User: The target is a bacterial two-component DNA-binding response regulator, possibly just one domain of it.

Target sequence: MSGEKILLVDDEKDILEYFGKALKREGFRVLTAENGEDSLVLAKRELPDLIVLDVIMQGMDGGEVAQILRETKETVNIPVIFLSAAVQENNEGIVKRYMYIAKVTPIVQIIAKIKEILRNGRVNG

Starting nanobody, numbered sequentially: QVQLQESGGGLVQAGGSLRLSCAASGRTDSLGWIGWFRQAPGKEREFVTAIVWFGDITNYADSVKGRFTISRDNAKNTAYLQMNSLKPEDTAVYYCAGVLGLTLRRPSDAQYWGQGTQVTVSS

This is the structural model for those sequences.
């Protein structure tokens, strides 16, 4: 979907640069945050259409970020995809209402899932 | 389903140069990153450098920055490591590594490995 705004949250800069460039190439607007606190500020200010969120980060981790997003009126309905090194072999799944995708997943498949969620979220609600 | 094969290792005097090659085969169109790790005797395998397979993003370990340059030629399915100003501390087996995913920084990130090529730097 051209023009949708994606917030990427990960404390590894090369992931943000690589994934961010790939998403921009696909026509997305991309915001990046290197920590949980900055991600919350950006999410509330910019109201992205989807957030891709690293599970394990120094300081405020992905679970804490996701909980705060759900408790905040402006951001509660923004879909979140977790990226995890810990999600094993099937490379994706739903745990406790969140989509998880393994970081070893080829980037084209991650992008395809993002597009699917943005399409389905509009239809479903 | 990517195979990696290194070549170009050898013996060189300190201050010299070597160029390593890593030929990739199989389903290389799915590669995210390709890069190099090295293992000196008695040490753990350590990150040297990596490049995005379809792009220009590179990362270098601090110990090689300014001396080593990674590149790739997708038409030949080959990555290159140009090693300049070599030091005895660079002596190691050098392994080409690849991953389909988002990052290649730790040995555990790598999904594919070459068999290794010896680089020996004499003082």
């Amino acid at each position: 979907m051209s023009g949708e705004k994606i917030l990427l949250v990960d404390d590894e800069k090369d992931i943000l640069e690589y994934f961010g460039k790939a998403l921009k190439r696909e026509g997305f607007r991309v915001l990046t945050a290197e920590n949980g606190e900055d991600s919350l500020v950006l999410a509330k200010r910019e109201l992205p259409d989807l957030i891709v969120l690293d599970v394990i980060m120094q300081g405020m981790d992905g679970g804490e970020v996701a909980q705060i997003l759900r408790e905040t009126k402006e951001t509660v309905n923004i879909p979140v995809i977790f990226l995890s090194a810990a999600v094993q072999e099937n490379n994706e799944g739903i745990v406790k209402r969140y989509m998880y995708i393994a970081k070893v997943t080829p980037i084209v498949q991650i992008i395809a899932k993002i597009k699917e969620i943005l399409r389905n979220g509009r239809v479903n609600g | 389903q990517v195979q990696l094969q290194e070549s170009g290792g050898g013996l060189v005097q300190a201050g010299g140069s070597l160029r390593l090659s890593c030929a990739a085969s199989g389903r290389t169109d799915s590669l995210g990153w390709i890069g190099w790790f090295r293992q000196a005797p008695g040490k753990e395998r350590e990150f040297v450098t990596a490049i995005v397979w379809f792009g220009d993003i590179t990362n270098y370990a601090d110990s090689v920055k300014g001396r080593f340059t990674i590149s790739r030629d997708n038409a030949k399915n080959t990555a290159y490591l140009q090693m300049n100003s070599l030091k005895p501390e660079d002596t190691a087996v050098y392994y080409c590594a690849g991953v389909l995913g988002l990052t290649l920084r730790r040995p555990s990130d790598a999904q594919y490995w070459g068999q290794g090529t010896q680089v020996t730097v004499s003082s």

All structures here are predicted, and every verdict on binding comes from computed assessments of their interfaces, not from measurement.

In the first trial, what do N59R and R105T do to the nanobody?

Expert: They are expected to reduce affinity sharply. Both original residues engage the target's D14, N59 in CDR2 through a hydrogen bond and R105 in CDR3 through a salt bridge. The variant has no reliable placement, so the new arginine probably cannot make up for those losses. The starting design remains the incumbent.

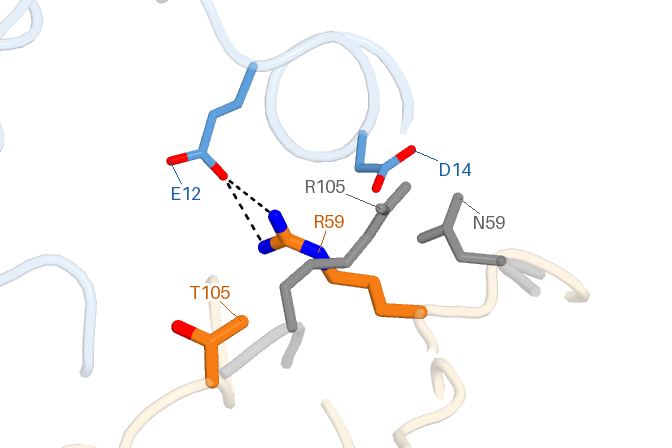
N59R and R105T near target E12 and D14, with old side chains gray, new ones orange and target residues blue. Here and below, any dashes link polar atoms that lie close in one sampled model; the text follows the consensus of the predictions, so the two can differ.

User: What about L102E?

Expert: A large drop in affinity is predicted. The binder's L102 sits in a hydrophobic pocket formed by target I15, Y18, F19, I107 and I110, while its backbone hydrogen-bonds to that of target K103. Glutamate gives no dependable pose, plausibly because burying a charge among nonpolar groups is costly.

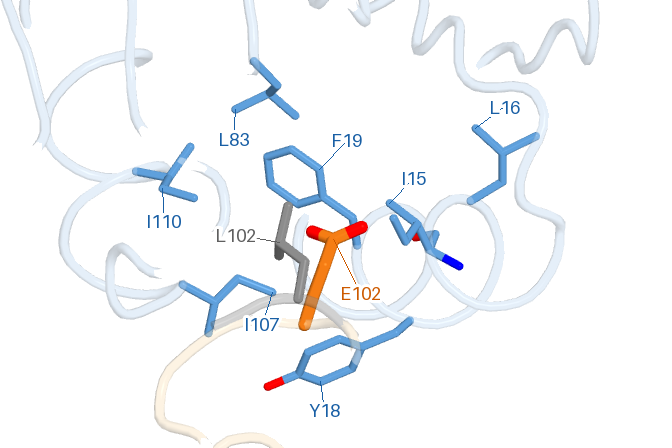
L102E, laid onto the earlier pose, among target I15, Y18, F19, I107 and I110.

User: And V52I, L102A and T103I together?

Expert: This combination is also expected to weaken binding greatly. In the incumbent, V52 rests against target Y18 and T103 against target I15. Alanine would leave much of L102's pocket empty, which may explain the uncertain docking, but three simultaneous edits prevent assigning blame.

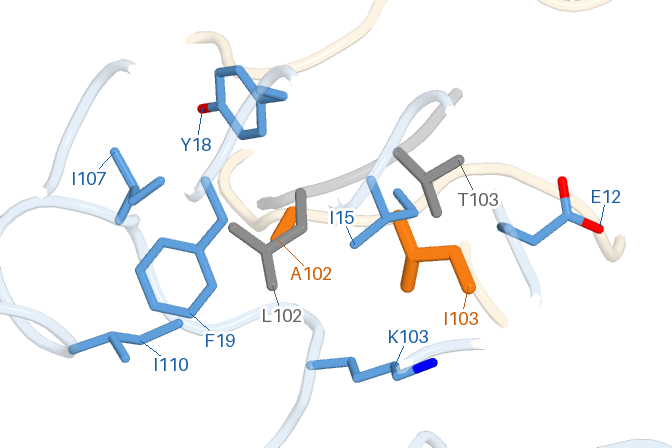
L102A and T103I beside target I15, Y18, F19 and K103.

User: How do I57R and R105K fare?

Expert: Predicted affinity falls steeply. The binder's I57 lies against target E17 and Y18, and arginine replaces its compact nonpolar surface with a long, charged chain. Lysine retains the charge R105 uses to pair with target D14. The complex cannot be modelled with confidence, and the two effects are not separated here.

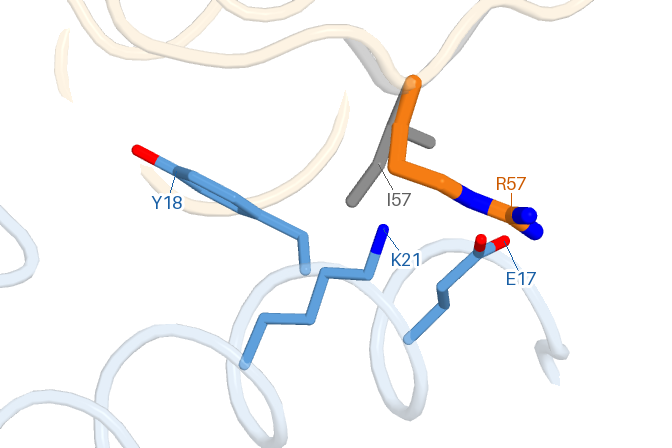
I57R, laid onto the earlier pose, near target E17, Y18 and K21.

User: What happens with L100E, L102I and Q111H?

Expert: These CDR3 edits are expected to enhance affinity, and all three enter the incumbent. E100 keeps leucine's contact with target P106 and adds a backbone-to-backbone hydrogen bond with target I107. I102 stays in the pocket and retains its backbone bond, exchanging contact with target I110 for packing against K103.

Where Q111 only grazed target V104, H111 leans against it and hydrogen-bonds to its backbone. V104 also gains a backbone bond from the binder's G101 and a contact from D109. The loop seems to settle more closely along the target, though no single edit can take the credit.

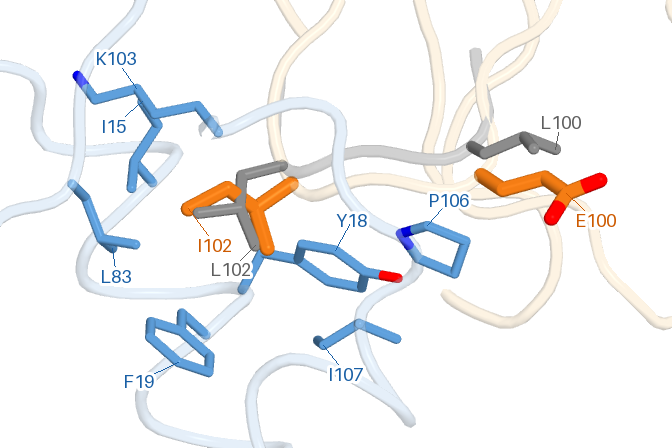
L102I and L100E with target I15, Y18, F19, K103, P106 and I107.

User: What does I102F do to this new incumbent?

Expert: It should reduce affinity heavily, according to the prediction. Isoleucine fits among target I15, Y18, F19, K103 and I107, whereas phenylalanine yields no trustworthy pose. The ring is hydrophobic but may be too bulky for that space.

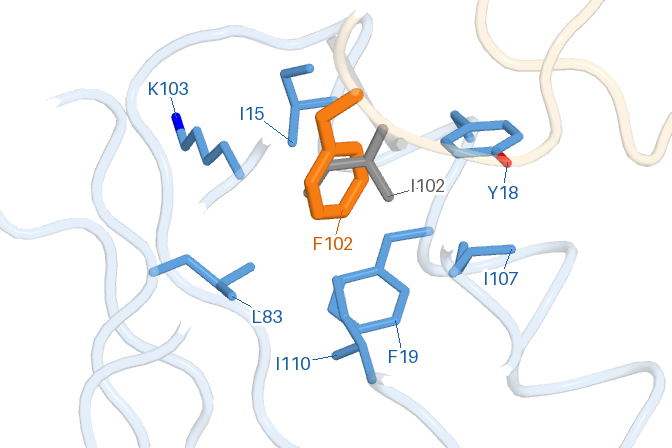
I102F among target I15, Y18, F19 and I107.

User: Next are G101A and D109N.

Expert: Much weaker binding is expected. Both binder residues meet target V104, G101 through its backbone bond and D109 through packing. An added methyl group could crowd the loop, or losing aspartate's charge could unsettle it, but without a reliable pose neither idea can be confirmed.

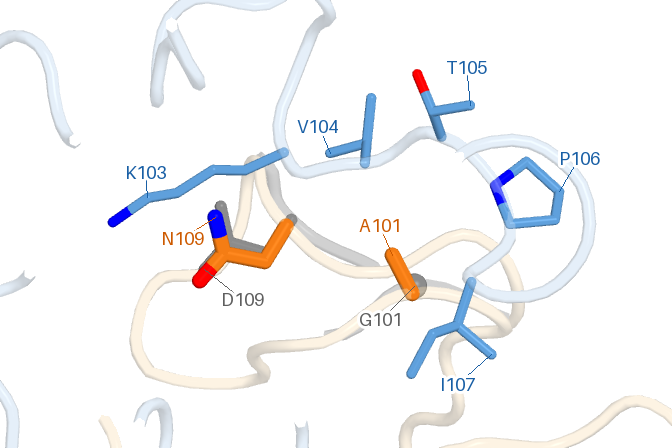
G101A and D109N alongside target K103 through I107.

User: What about I102L with R106S?

Expert: The pair is predicted to reduce affinity severely. Leucine moves the branch point of the pocket side chain, and serine removes an arginine that now only brushes target A85. The docking becomes uncertain, although leucine did fit this pocket in the starting design.

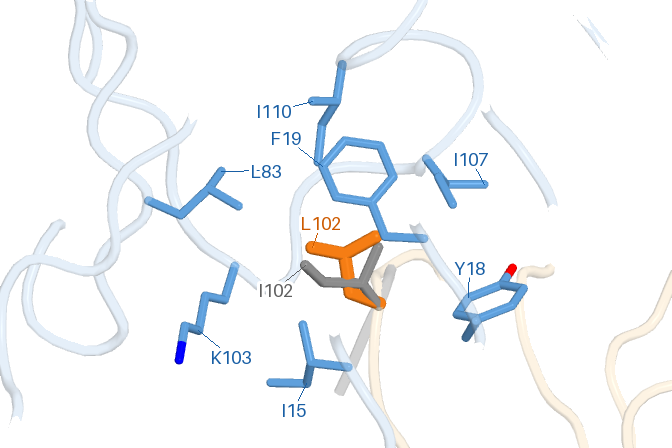
I102L among target I15, Y18, F19 and I107.

User: And R106S alone?

Expert: That is expected to reduce affinity too, though less drastically. S106 makes no lasting target contact, and the backbone bond between binder G101 and target V104 disappears. Arginine may therefore support the loop's shape. The milder loss also suggests that I102L contributed to the previous result.

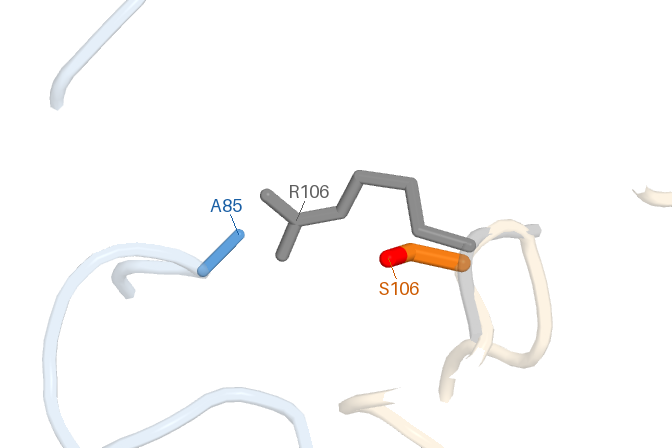
R106S near target A85.

User: How does I102M compare with the incumbent?

Expert: Modelled affinity is far lower. Methionine is nonpolar but longer and more flexible than isoleucine, and the variant finds no convincing position on the target. The pocket around target I15, Y18 and F19 appears to select for shape as well as hydrophobicity.

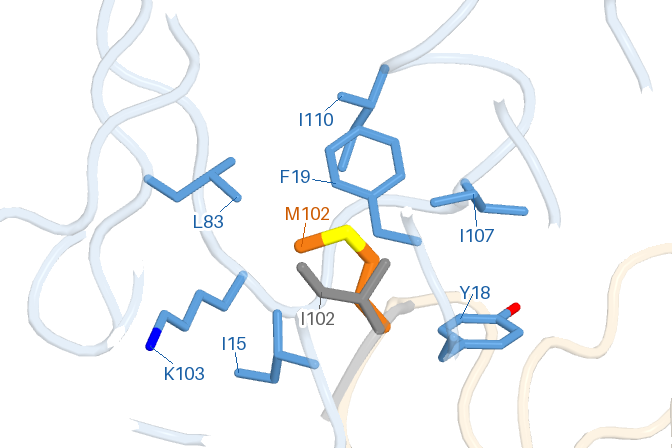
I102M among target I15, Y18, F19 and I107.

User: What is the prediction for F54D?

Expert: It is expected to enhance affinity and is carried forward. Neither phenylalanine nor aspartate at this CDR2 position touches the target consistently, so contacts do not explain the gain. Replacing an exposed aromatic ring with a soluble group may suit the loop, but that is conjecture.

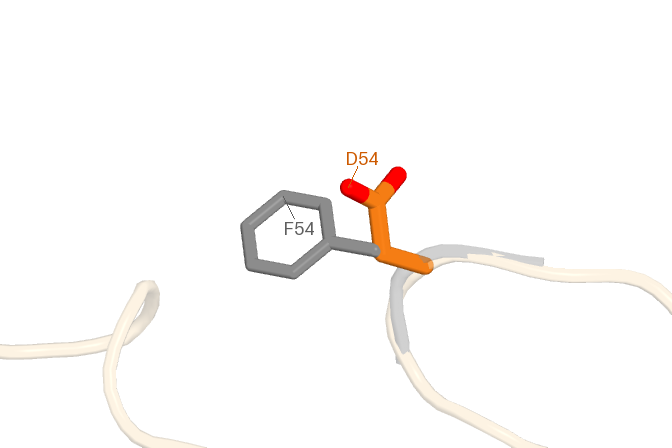
F54D, with no target residue close enough to be drawn.

User: What does R105K do by itself?

Expert: Predicted affinity is essentially unchanged, so the incumbent keeps arginine. R105 by now forms salt bridges with both E12 and D14 of the target. Lysine preserves both and also rests against E12, suggesting that positive charge is what counts. This casts suspicion on I57R in the fourth trial, although the surrounding design has since changed.

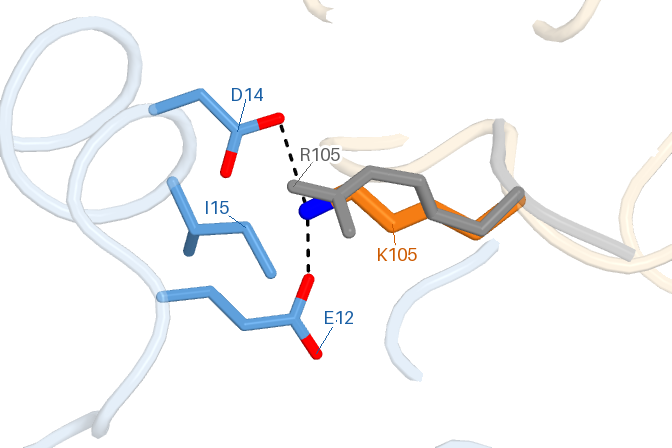
R105K beside target E12, D14 and I15.

User: What about V52Y, I57N and H111F?

Expert: A major loss of affinity is expected, with no credible pose. Tyrosine could crowd target Y18, which V52 touches. Asparagine offers less nonpolar surface than I57 to target D14, E17 and Y18, and phenylalanine lacks the ring nitrogens with which H111 can hydrogen-bond to the target backbone. Any of these could contribute.

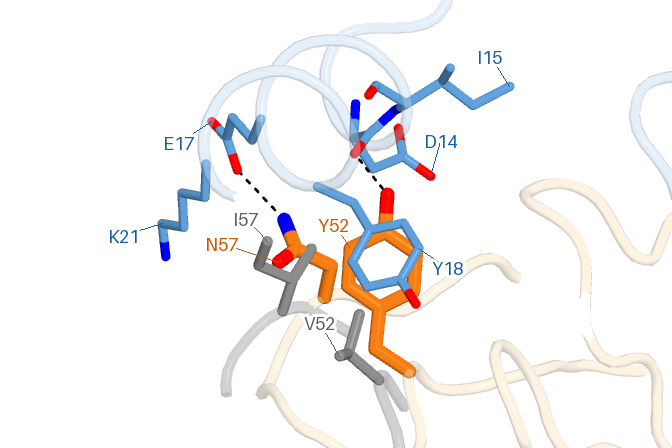
I57N and V52Y near target D14, E17 and Y18.

User: And G101F with D109W?

Expert: They are expected to reduce affinity substantially. The binder's G101 now skims target Y18 and the stretch from K103 to I107, while D109 lies against target V104. Two large rings probably cannot fit so close to that surface, though the pose is too uncertain to show a clash.

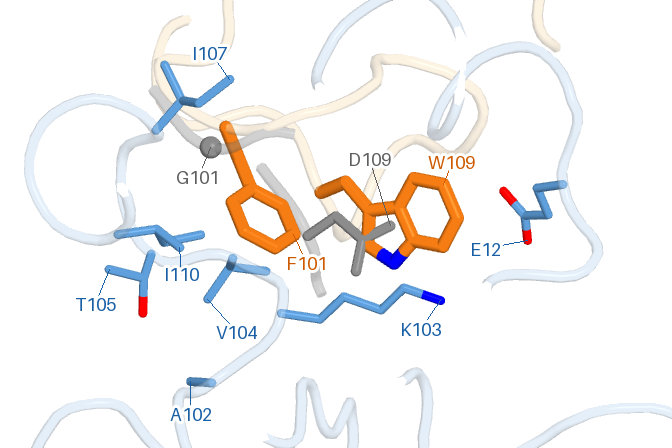
G101F and D109W by target K103, V104, T105 and I107.

User: What do G55E and T103I bring?

Expert: They are predicted to enhance affinity, and both are kept. G55 in CDR2 had no consistent target contact, whereas E55 forms salt bridges with target K21 and R25. I103 touches target I15 and K103 just as threonine did, but with a more hydrophobic side chain. The new charge pairing is an appealing explanation, though neither edit is tested alone.

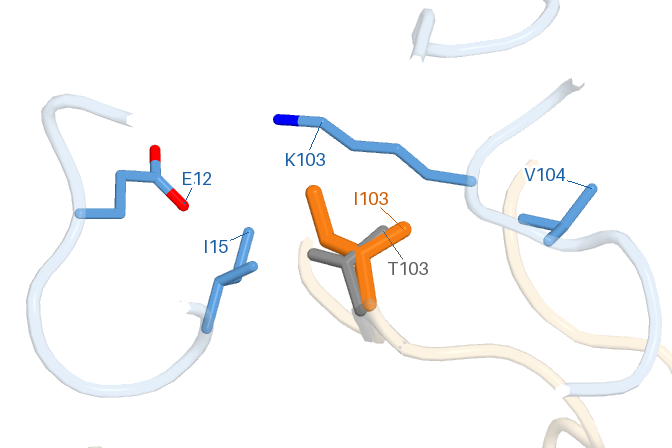
T103I beside target I15 and K103.

User: Which design is best overall?

Expert: This last incumbent, carrying F54D, G55E, L100E, L102I, T103I and Q111H. Its interface is modelled confidently, and its expected affinity is far above that of the start.

Final sequence: QVQLQESGGGLVQAGGSLRLSCAASGRTDSLGWIGWFRQAPGKEREFVTAIVWDEDITNYADSVKGRFTISRDNAKNTAYLQMNSLKPEDTAVYYCAGVEGIILRRPSDAHYWGQGTQVTVSS

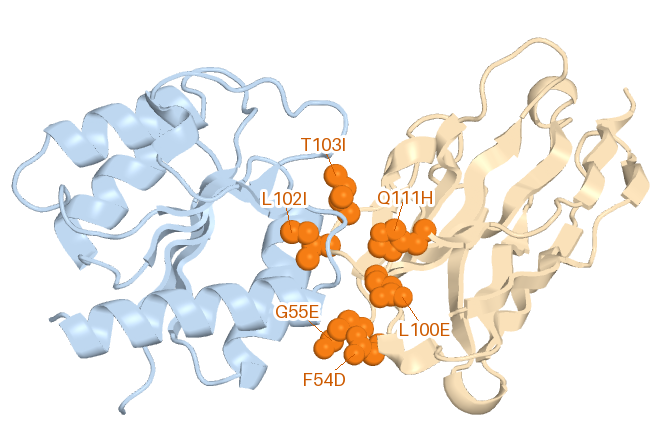
The final complex, with the target pale blue, the binder pale orange and side chains that differ from the start as orange spheres.

User: So what does this target want from a binder?

Expert: The predictions favor a compact, branched hydrophobic residue at binder position 102, here isoleucine, in the pocket lined by target I15, Y18, F19 and I107. Binder W33, V52 and I57 add nonpolar cover over target Y18, and I103 over target I15.

Alongside, they favor CDR3 lying close to the target's K103 to I107 stretch, with backbone bonds from binder positions 100 and 102 and a hydrogen-bonding histidine at 111. Glycine at 101 and aspartate at 109 seem worth keeping, though they are only changed together.

Polar groups should complement the target: arginine or lysine at binder 105 for E12 and D14, asparagine at 59 for D14, and glutamate at 55 for K21 and R25. Binder D54 and R106 are also favored despite little direct contact.

The predictions argue against a charged, aromatic or long flexible side chain at 102 and, less certainly, against bulk along the closely fitted CDR3 or a polar replacement for I57.